Client: How does a binder hold a surface where small nonpolar patches lie among amides, hydroxyls and charges? That is the problem on this death domain-containing protein from Stichopus japonicus.

The target: MYVISGECPKKGEVMANADDKAWKYGCMKTSVAQQLTYDDCQGIASLLDWPPAVAENMKNGLSLLRELEKKSLLSADDVEPLKKYLVQTEHHQAAAEVDKYREPIVEDCVDGQDNKQQQKPDYTKPHMKQEVTDSCLSLVAQKLGGVWKQFAIQKLKLTPAEIDICTYNNRDNLPDVIFDCLYKWKTNKSTLATFGLLAKLLFEFGCAREVWIVLESPE

The starting minibinder: SLVEELGLNIRLLILWQQELAQNIRDYNRSKSRSYRRYLKRRIRMTKRRIKRQKIIVRDDYMEVVRAAQ

Backbone model:
Amino acid sequence: MYVISGECPKKGEVMANADDKAWKYGCMKTSVAQQLTYDDCQGIASLLDWPPAVAENMKNGLSLLRELEKKSLLSADDVEPLKKYLVQTEHHQAAAEVDKYREPIVEDCVDGQDNKQQQKPDYTKPHMKQEVTDSCLSLVAQKLGGVWKQFAIQKLKLTPAEIDICTYNNRDNLPDVIFDCLYKWKTNKSTLATFGLLAKLLFEFGCAREVWIVLESPE
Amino acid sequence: SLVEELGLNIRLLILWQQELAQNIRDYNRSKSRSYRRYLKRRIRMTKRRIKRQKIIVRDDYMEVVRAAQ
């Protein structure tokens, strides 16, 4: 029996059958479409100089993807142009869905100890001592959610005045408020504001792994 | 194919219904006035998307039925 670290390859996984790939491609398309508004689809159509008649006939993000397929800009075997267009129009969550399809996630069994307990960040990775990037702060800000203010007070140690300034400057855009809070913290900590420190603070506060995972594997 | 398109549009409907449910849970849990306002706007938008998507799914389904006759 052959076992690679963190993976348990089974016969079915080695033989990638056509139905499995077609299913995963369909899941990727719907997850991408989930992230796109009508206006987002219009923005992508404009990037590609599509005629207004084509753009007007789009019903949702699936219509956009179908048109890309018709123009040979998208297929199950070539998703790179779609990722490029999504990145260029700042749809990074949708672009991440394309990456998940292209780079299959290892589906390890959950440890028998993981009932409701959280996995710790891997602080041994070399980049964990490096200063956290603004792009990773933005990604964390998008996922932190409703607990952000308590986190900012308790773990980032921001004053109410600092939080009020961030809130005032970014009215009606919660991820921007949260980003400004994280950016203020990064500025306060300077070179000590590392990937590892932020991951530790998020983990200790009780945030789900999906909030801090980008700090483990930054792009 | 018509069946394939119907299936994808049904999946998209389900994803938006799940998103709506999550946004409502987050709204009820949050104490942040600004985050609640953001979520309320997203809830309203997602409800409109669901309403429109149900029509798309219905129309796709009827097209499949007609083609099977």

Consultant: It has to repay the cost of stripping water from polar groups. The structures and binding effects here are computed, not measured, and may be mistaken. Each round is compared with the reference, the best design so far.

Client: The first round is Y35H. The binder's Tyr35, in its second helix, rests against target Leu174. Your verdict?

Consultant: Predicted to be very detrimental. No reliable pose emerges. Histidine is smaller and more polar, and may cover leucine less well.

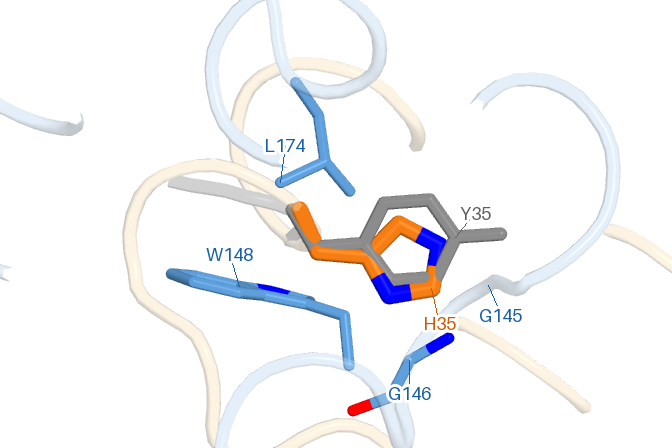
Y35H overlaid on the earlier pose near target Trp148 and Leu174, with the old side chain gray, the new one orange and target residues blue. Only one of the repeated predictions is pictured each time, with dashes for its possible hydrogen bonds; the text counts only contacts that most of the models share.

Client: Binder Ser32 sits in the loop, with no lasting target contact. Would S32D bind any differently?

Consultant: Essentially no differently, by prediction. The pose moves, but aspartate finds no partner either, so the reference stays.

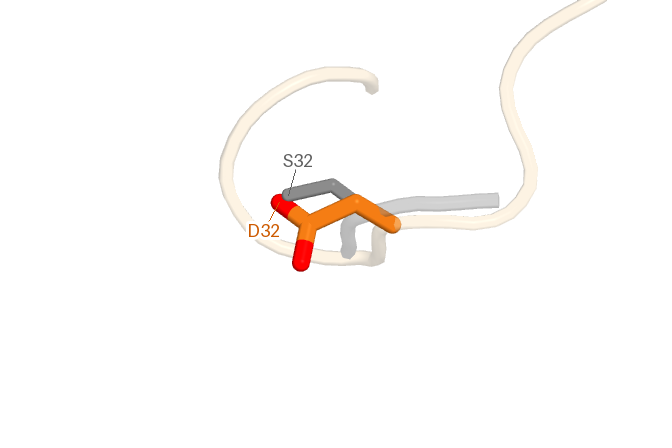
S32D, with the old binder overlaid on the new pose and no target residue close enough to draw.

Client: Glu4, in the binder's first helix, also lacks a steady contact. Would an E4Y variant lose grip?

Consultant: No, its predicted grip tightens, making it the reference. Tyr4 hydrogen-bonds to target Lys29, probably helped by its longer reach. The pose shifts too, and binder Arg11 trades packing on Trp23 for a hydrogen bond to Thr30.

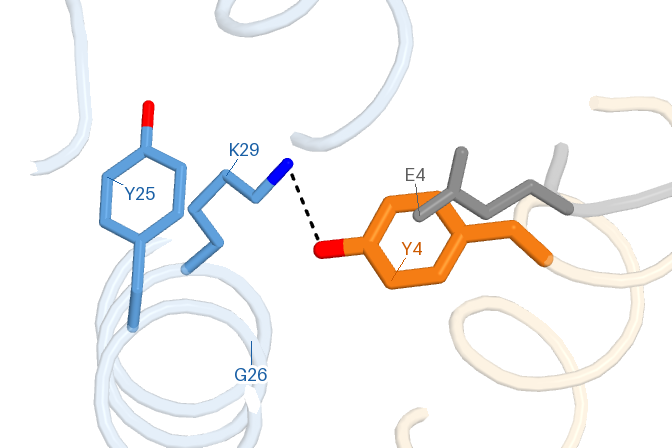
E4Y beside target Tyr25, Gly26 and Lys29.

Client: Ile56, in the second helix, lies against target Lys59. Would you expect I56L to loosen the hold?

Consultant: Yes, the modelled hold loosens. Leucine still meets Lys59, and binder Leu12 gains packing on Asn60, so the contacts don't explain the loss.

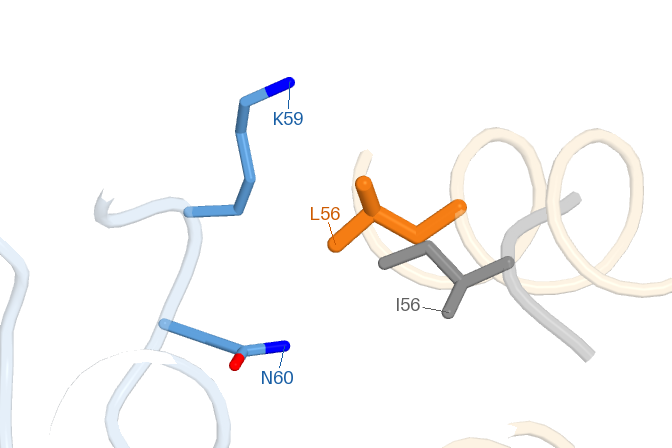
I56L beside target Lys59 and Asn60.

Client: Next is E5H+Y35W+R49E. Binder Glu5 forms a salt bridge with Arg66, Tyr35 now has no steady contact, and Arg49 hydrogen-bonds to the backbone of Gln34. The verdict?

Consultant: Strongly detrimental in the prediction, with no dependable pose. Losing the salt bridge could hurt, as could replacing a hydrogen-bond donor with an acid, but the substitutions can't be separated.

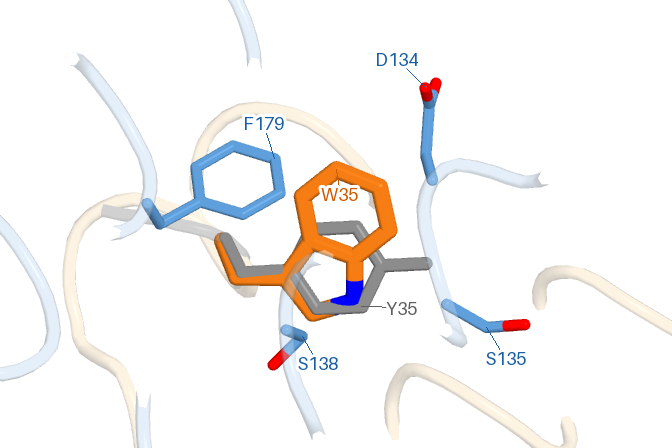
Y35W overlaid on the earlier pose near target Asp134, Ser135, Ser138 and Phe179.

Client: Trp16, in the first helix, packs against target Gln34 and hydrogen-bonds to its backbone. Would W16S change the binding?

Consultant: Yes, it is predicted to bind far more weakly, without a settled pose. Serine offers little nonpolar surface and supports a helix poorly, and either could matter.

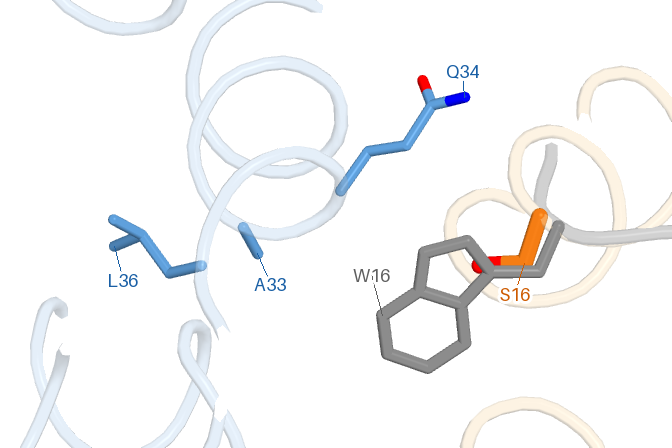
W16S overlaid on the earlier pose near target Ala33, Gln34 and Leu36.

Client: Would W16L+S32K+D60Q lose grip? Binder Trp16 holds Gln34, Ser32 has no steady partner, and Asp60 only grazes Lys59.

Consultant: Yes, the computed grip loosens greatly, and no convincing pose remains. Together these substitutions make an already basic binder more positive, but none can be blamed individually.

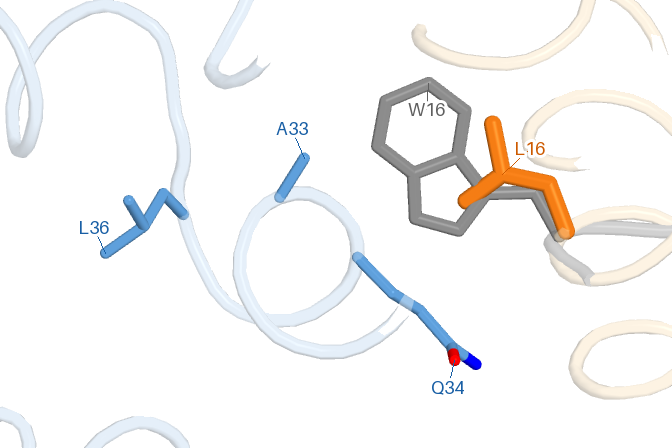
W16L overlaid on the earlier pose near target Ala33, Gln34 and Leu36.

Client: Binder Arg11 lies against Cys27 and Thr30 and hydrogen-bonds to the latter. Would you expect R11M to loosen the hold?

Consultant: No, it is predicted to tighten it, and becomes the reference. In a shifted pose, Met11 packs against Thr30. A flexible, uncharged chain probably covers this patch without the cost of partly burying a charge.

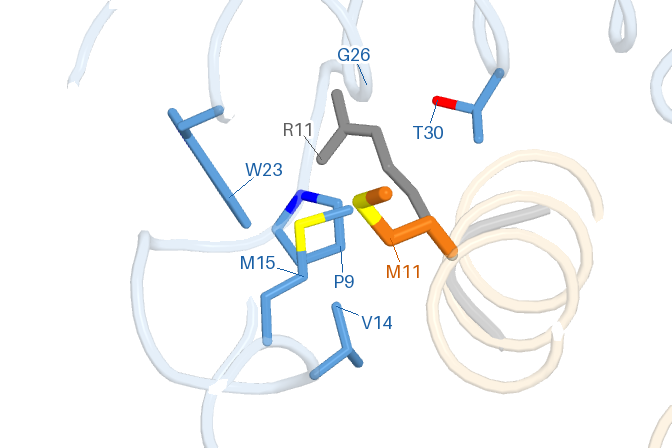
R11M, with the old binder overlaid on the new pose, near target Trp23, Gly26 and Thr30.

Client: Its neighbor Leu12 nestles against target Ala33, Gln34 and Leu62. What is the verdict on L12Q?

Consultant: Severely detrimental, as modelled. The binder has no trustworthy pose, likely because an amide shed of its water finds little to bond with between alanine and leucine.

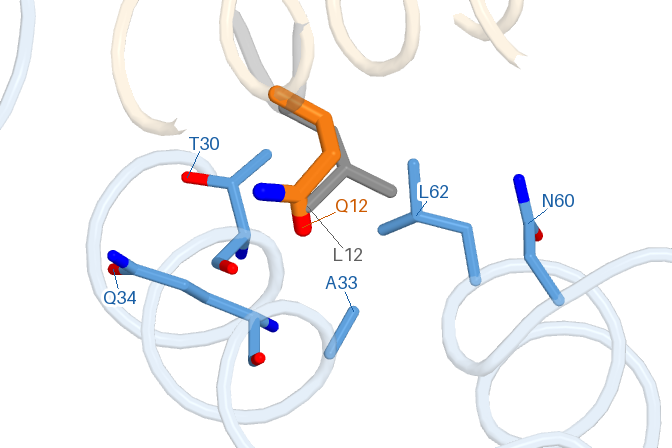
L12Q overlaid on the earlier pose near target Ala33, Gln34 and Leu62.

Client: Gln53, in the second helix, hydrogen-bonds to target Asn60. Would Q53N bind differently?

Consultant: Yes, more weakly, the prediction says. The pose shifts and Asn53 only brushes Asn60. The same amide on a chain one carbon shorter seems unable to reach properly.

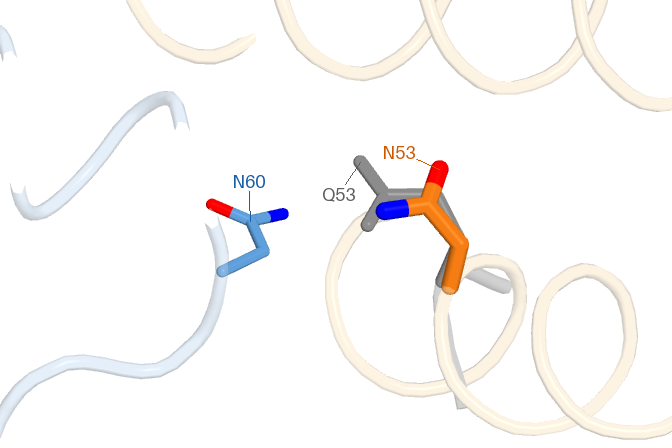
Q53N beside target Asn60.

Client: Binder Asn9 hydrogen-bonds to Asn60 from the first helix. If N9F were made, would it lose grip?

Consultant: Yes, its expected grip loosens sharply. Phe9 packs against Leu62 in an altered pose, but the hydrogen bond is gone. Nonpolar bulk apparently cannot replace a polar partner for Asn60.

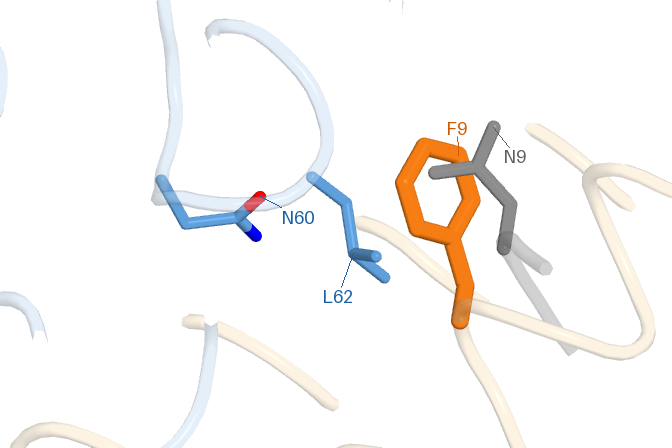
N9F beside target Asn60 and Leu62.

Client: Would W16L+K31S+S34E loosen the hold? Binder Trp16 still packs and bonds with Gln34, while Lys31 in the loop and Ser34 in the second helix have no steady contacts.

Consultant: No, the predicted hold tightens, and this becomes the reference. Leu16 hardly meets Gln34, and Ser31 and Glu34 find no partners. However, binder Leu15 gains a backbone hydrogen bond to Gln34, and Arg49 bonds to the backbone of Ala33 and Gln34. No single substitution earns the credit, but tryptophan is evidently dispensable in this combination.

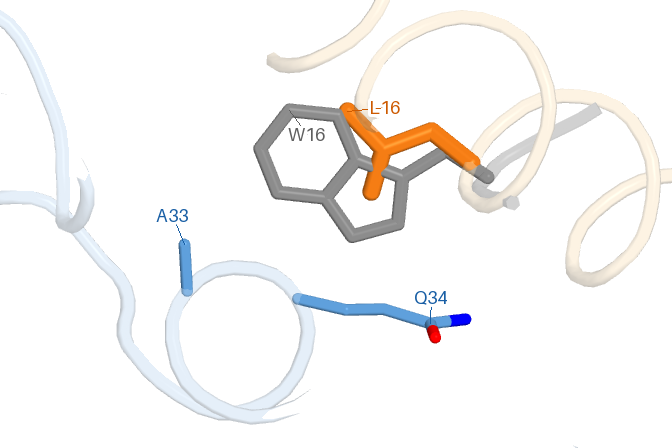
W16L beside target Ala33 and Gln34.

Client: Now E5N+L15K+I56V. Binder Glu5 pairs with Arg66, Leu15 covers Thr30 and Gln34, and Ile56 lies on Lys59 and Asn60. Your verdict?

Consultant: Predicted to be highly detrimental, leaving no reliable pose. Removing a salt bridge, charging a packing position and trimming a side chain could each contribute.

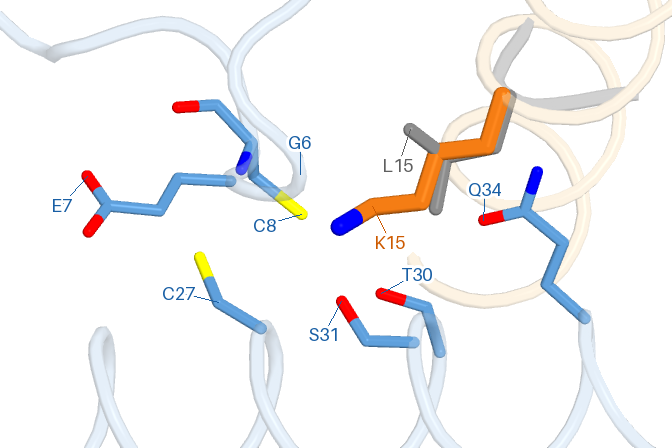
L15K overlaid on the earlier pose near target Cys27, Thr30, Ser31 and Gln34.

Client: Asp26, in the first helix, has no lasting target contact. Would D26N alter the binding?

Consultant: Essentially not, as computed. The pose shifts, Asn26 grazes target Asp164, binder Tyr35 packs and hydrogen-bonds there too, and Tyr38 meets target Tyr168. These additions bring no clear benefit, so the reference stands.

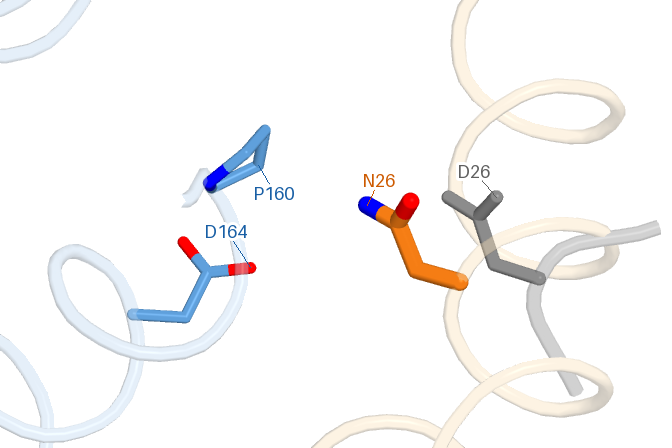
D26N beside target Pro160 and Asp164.

Client: Would E5Y+L8Y+Y35R lose grip? Binder Glu5 pairs with Arg66, Leu8 fits against Gly26, Thr30 and Leu62, and Tyr35 has no steady partner.

Consultant: Yes, the modelled grip loosens drastically, with no credible pose. Tyrosine may crowd the space leucine fills, though the lost salt bridge or the arginine could equally be responsible.

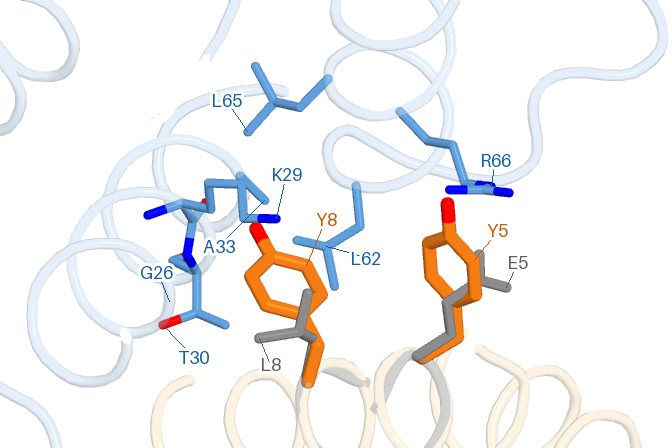
L8Y and E5Y overlaid on the earlier pose near target Gly26, Thr30, Leu62 and Arg66.

Client: Arg37, in the second helix, makes no steady contact in the reference. Would you expect R37K to loosen the hold?

Consultant: No, the predicted hold is about the same. The pose moves, but lysine keeps the charge and likewise stays unengaged. It isn't carried forward.

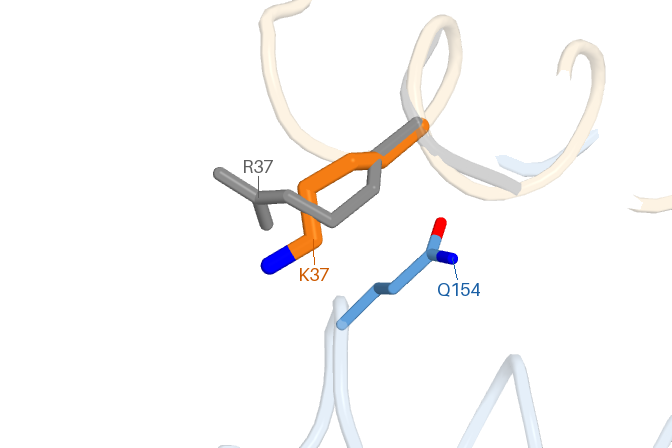
R37K, with the old binder overlaid on the new pose, near target Gln154.

Client: And the verdict on D26N+Y27F+R37K? None of these binder positions steadily touches the target.

Consultant: Neutral by prediction, so the reference stays. In a shifted pose, Asn26 skims Pro160 and Asp164, while Phe27 and Lys37 remain free. Binder Tyr38 and Arg41 engage target Tyr168, but this region again seems to add little.

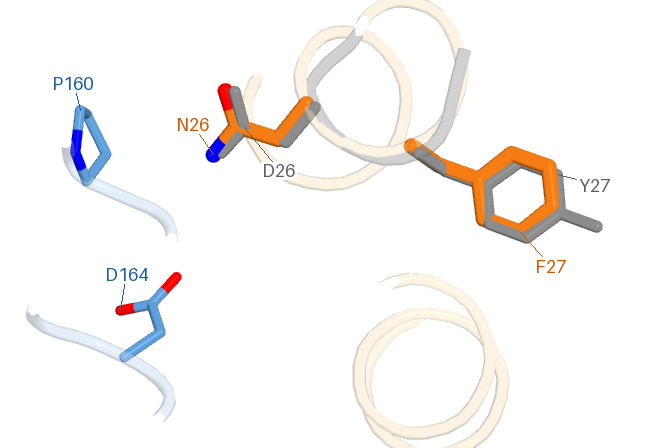
D26N and Y27F beside target Pro160 and Asp164.

Client: Would E5R+Y35R+I56V bind differently? Binder Glu5 pairs with Arg66, Tyr35 is unengaged, and Ile56 rests on Lys59 and Asn60.

Consultant: Yes, far more weakly in the prediction, with no settled pose. Arg5 would face the like charge of Arg66, a plausible cause, although the other substitutions may share the blame.

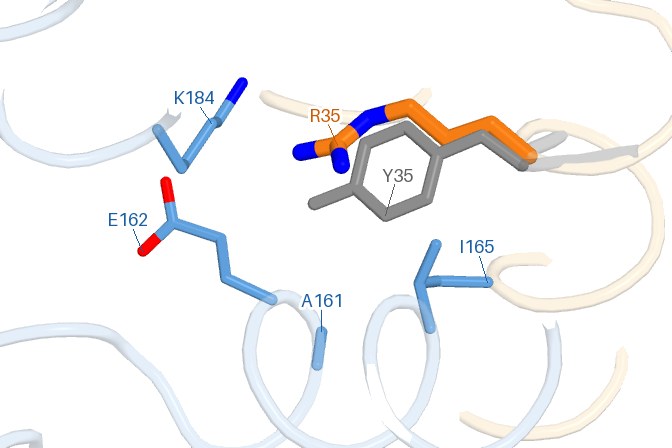
Y35R overlaid on the earlier pose near target Glu162, Ile165 and Lys184.

Client: Which design comes out best overall?

Consultant: The one carrying E4Y+R11M+W16L+K31S+S34E, predicted to bind far better than the start, with a confidently modelled interface.

Its sequence: SLVYELGLNIMLLILLQQELAQNIRDYNRSSSREYRRYLKRRIRMTKRRIKRQKIIVRDDYMEVVRAAQ

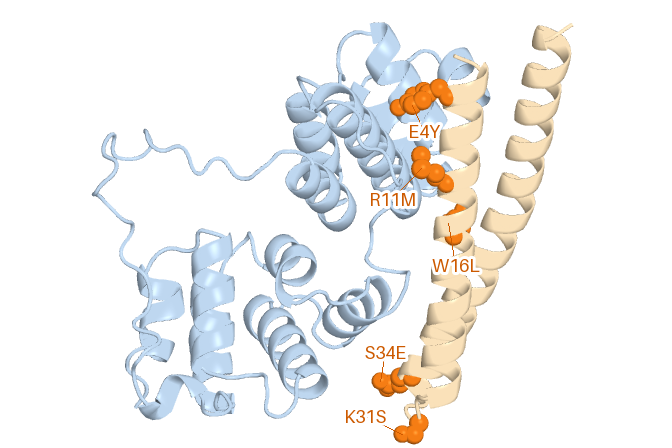
The final complex, with the target pale blue, the binder pale orange and side chains that differ from the start as orange spheres.

Client: So what does this target want from a binder?

Consultant: The predictions favor a nonpolar stripe on the first helix, with Leu8, Met11, Leu12 and Leu15 covering target Trp23, Gly26, Thr30, Ala33, Gln34 and Leu62. Single substitutions support methionine over arginine at 11 and leucine over glutamine at 12.

Around that stripe, they favor matched polar partners: binder Tyr4 for Lys29, Asn9 and Gln53 for Asn60, Glu5 for Arg66, Glu19 for Gln34, and Arg49 for the backbone of Ala33, Gln34 and Leu36. The case for Glu5 and Arg49 rests on contacts and combined substitutions, and that for Glu19 on contacts alone. Against Lys59, isoleucine is preferred to leucine at 56.

They argue against a polar residue at 12, an aromatic ring at 9, a shorter amide at 53 and serine at 16. Tyr35 is best kept, since every variant replacing it fares poorly, though the final contacts don't show why. Extra contacts around target Asp164 and Tyr168 bring no predicted gain.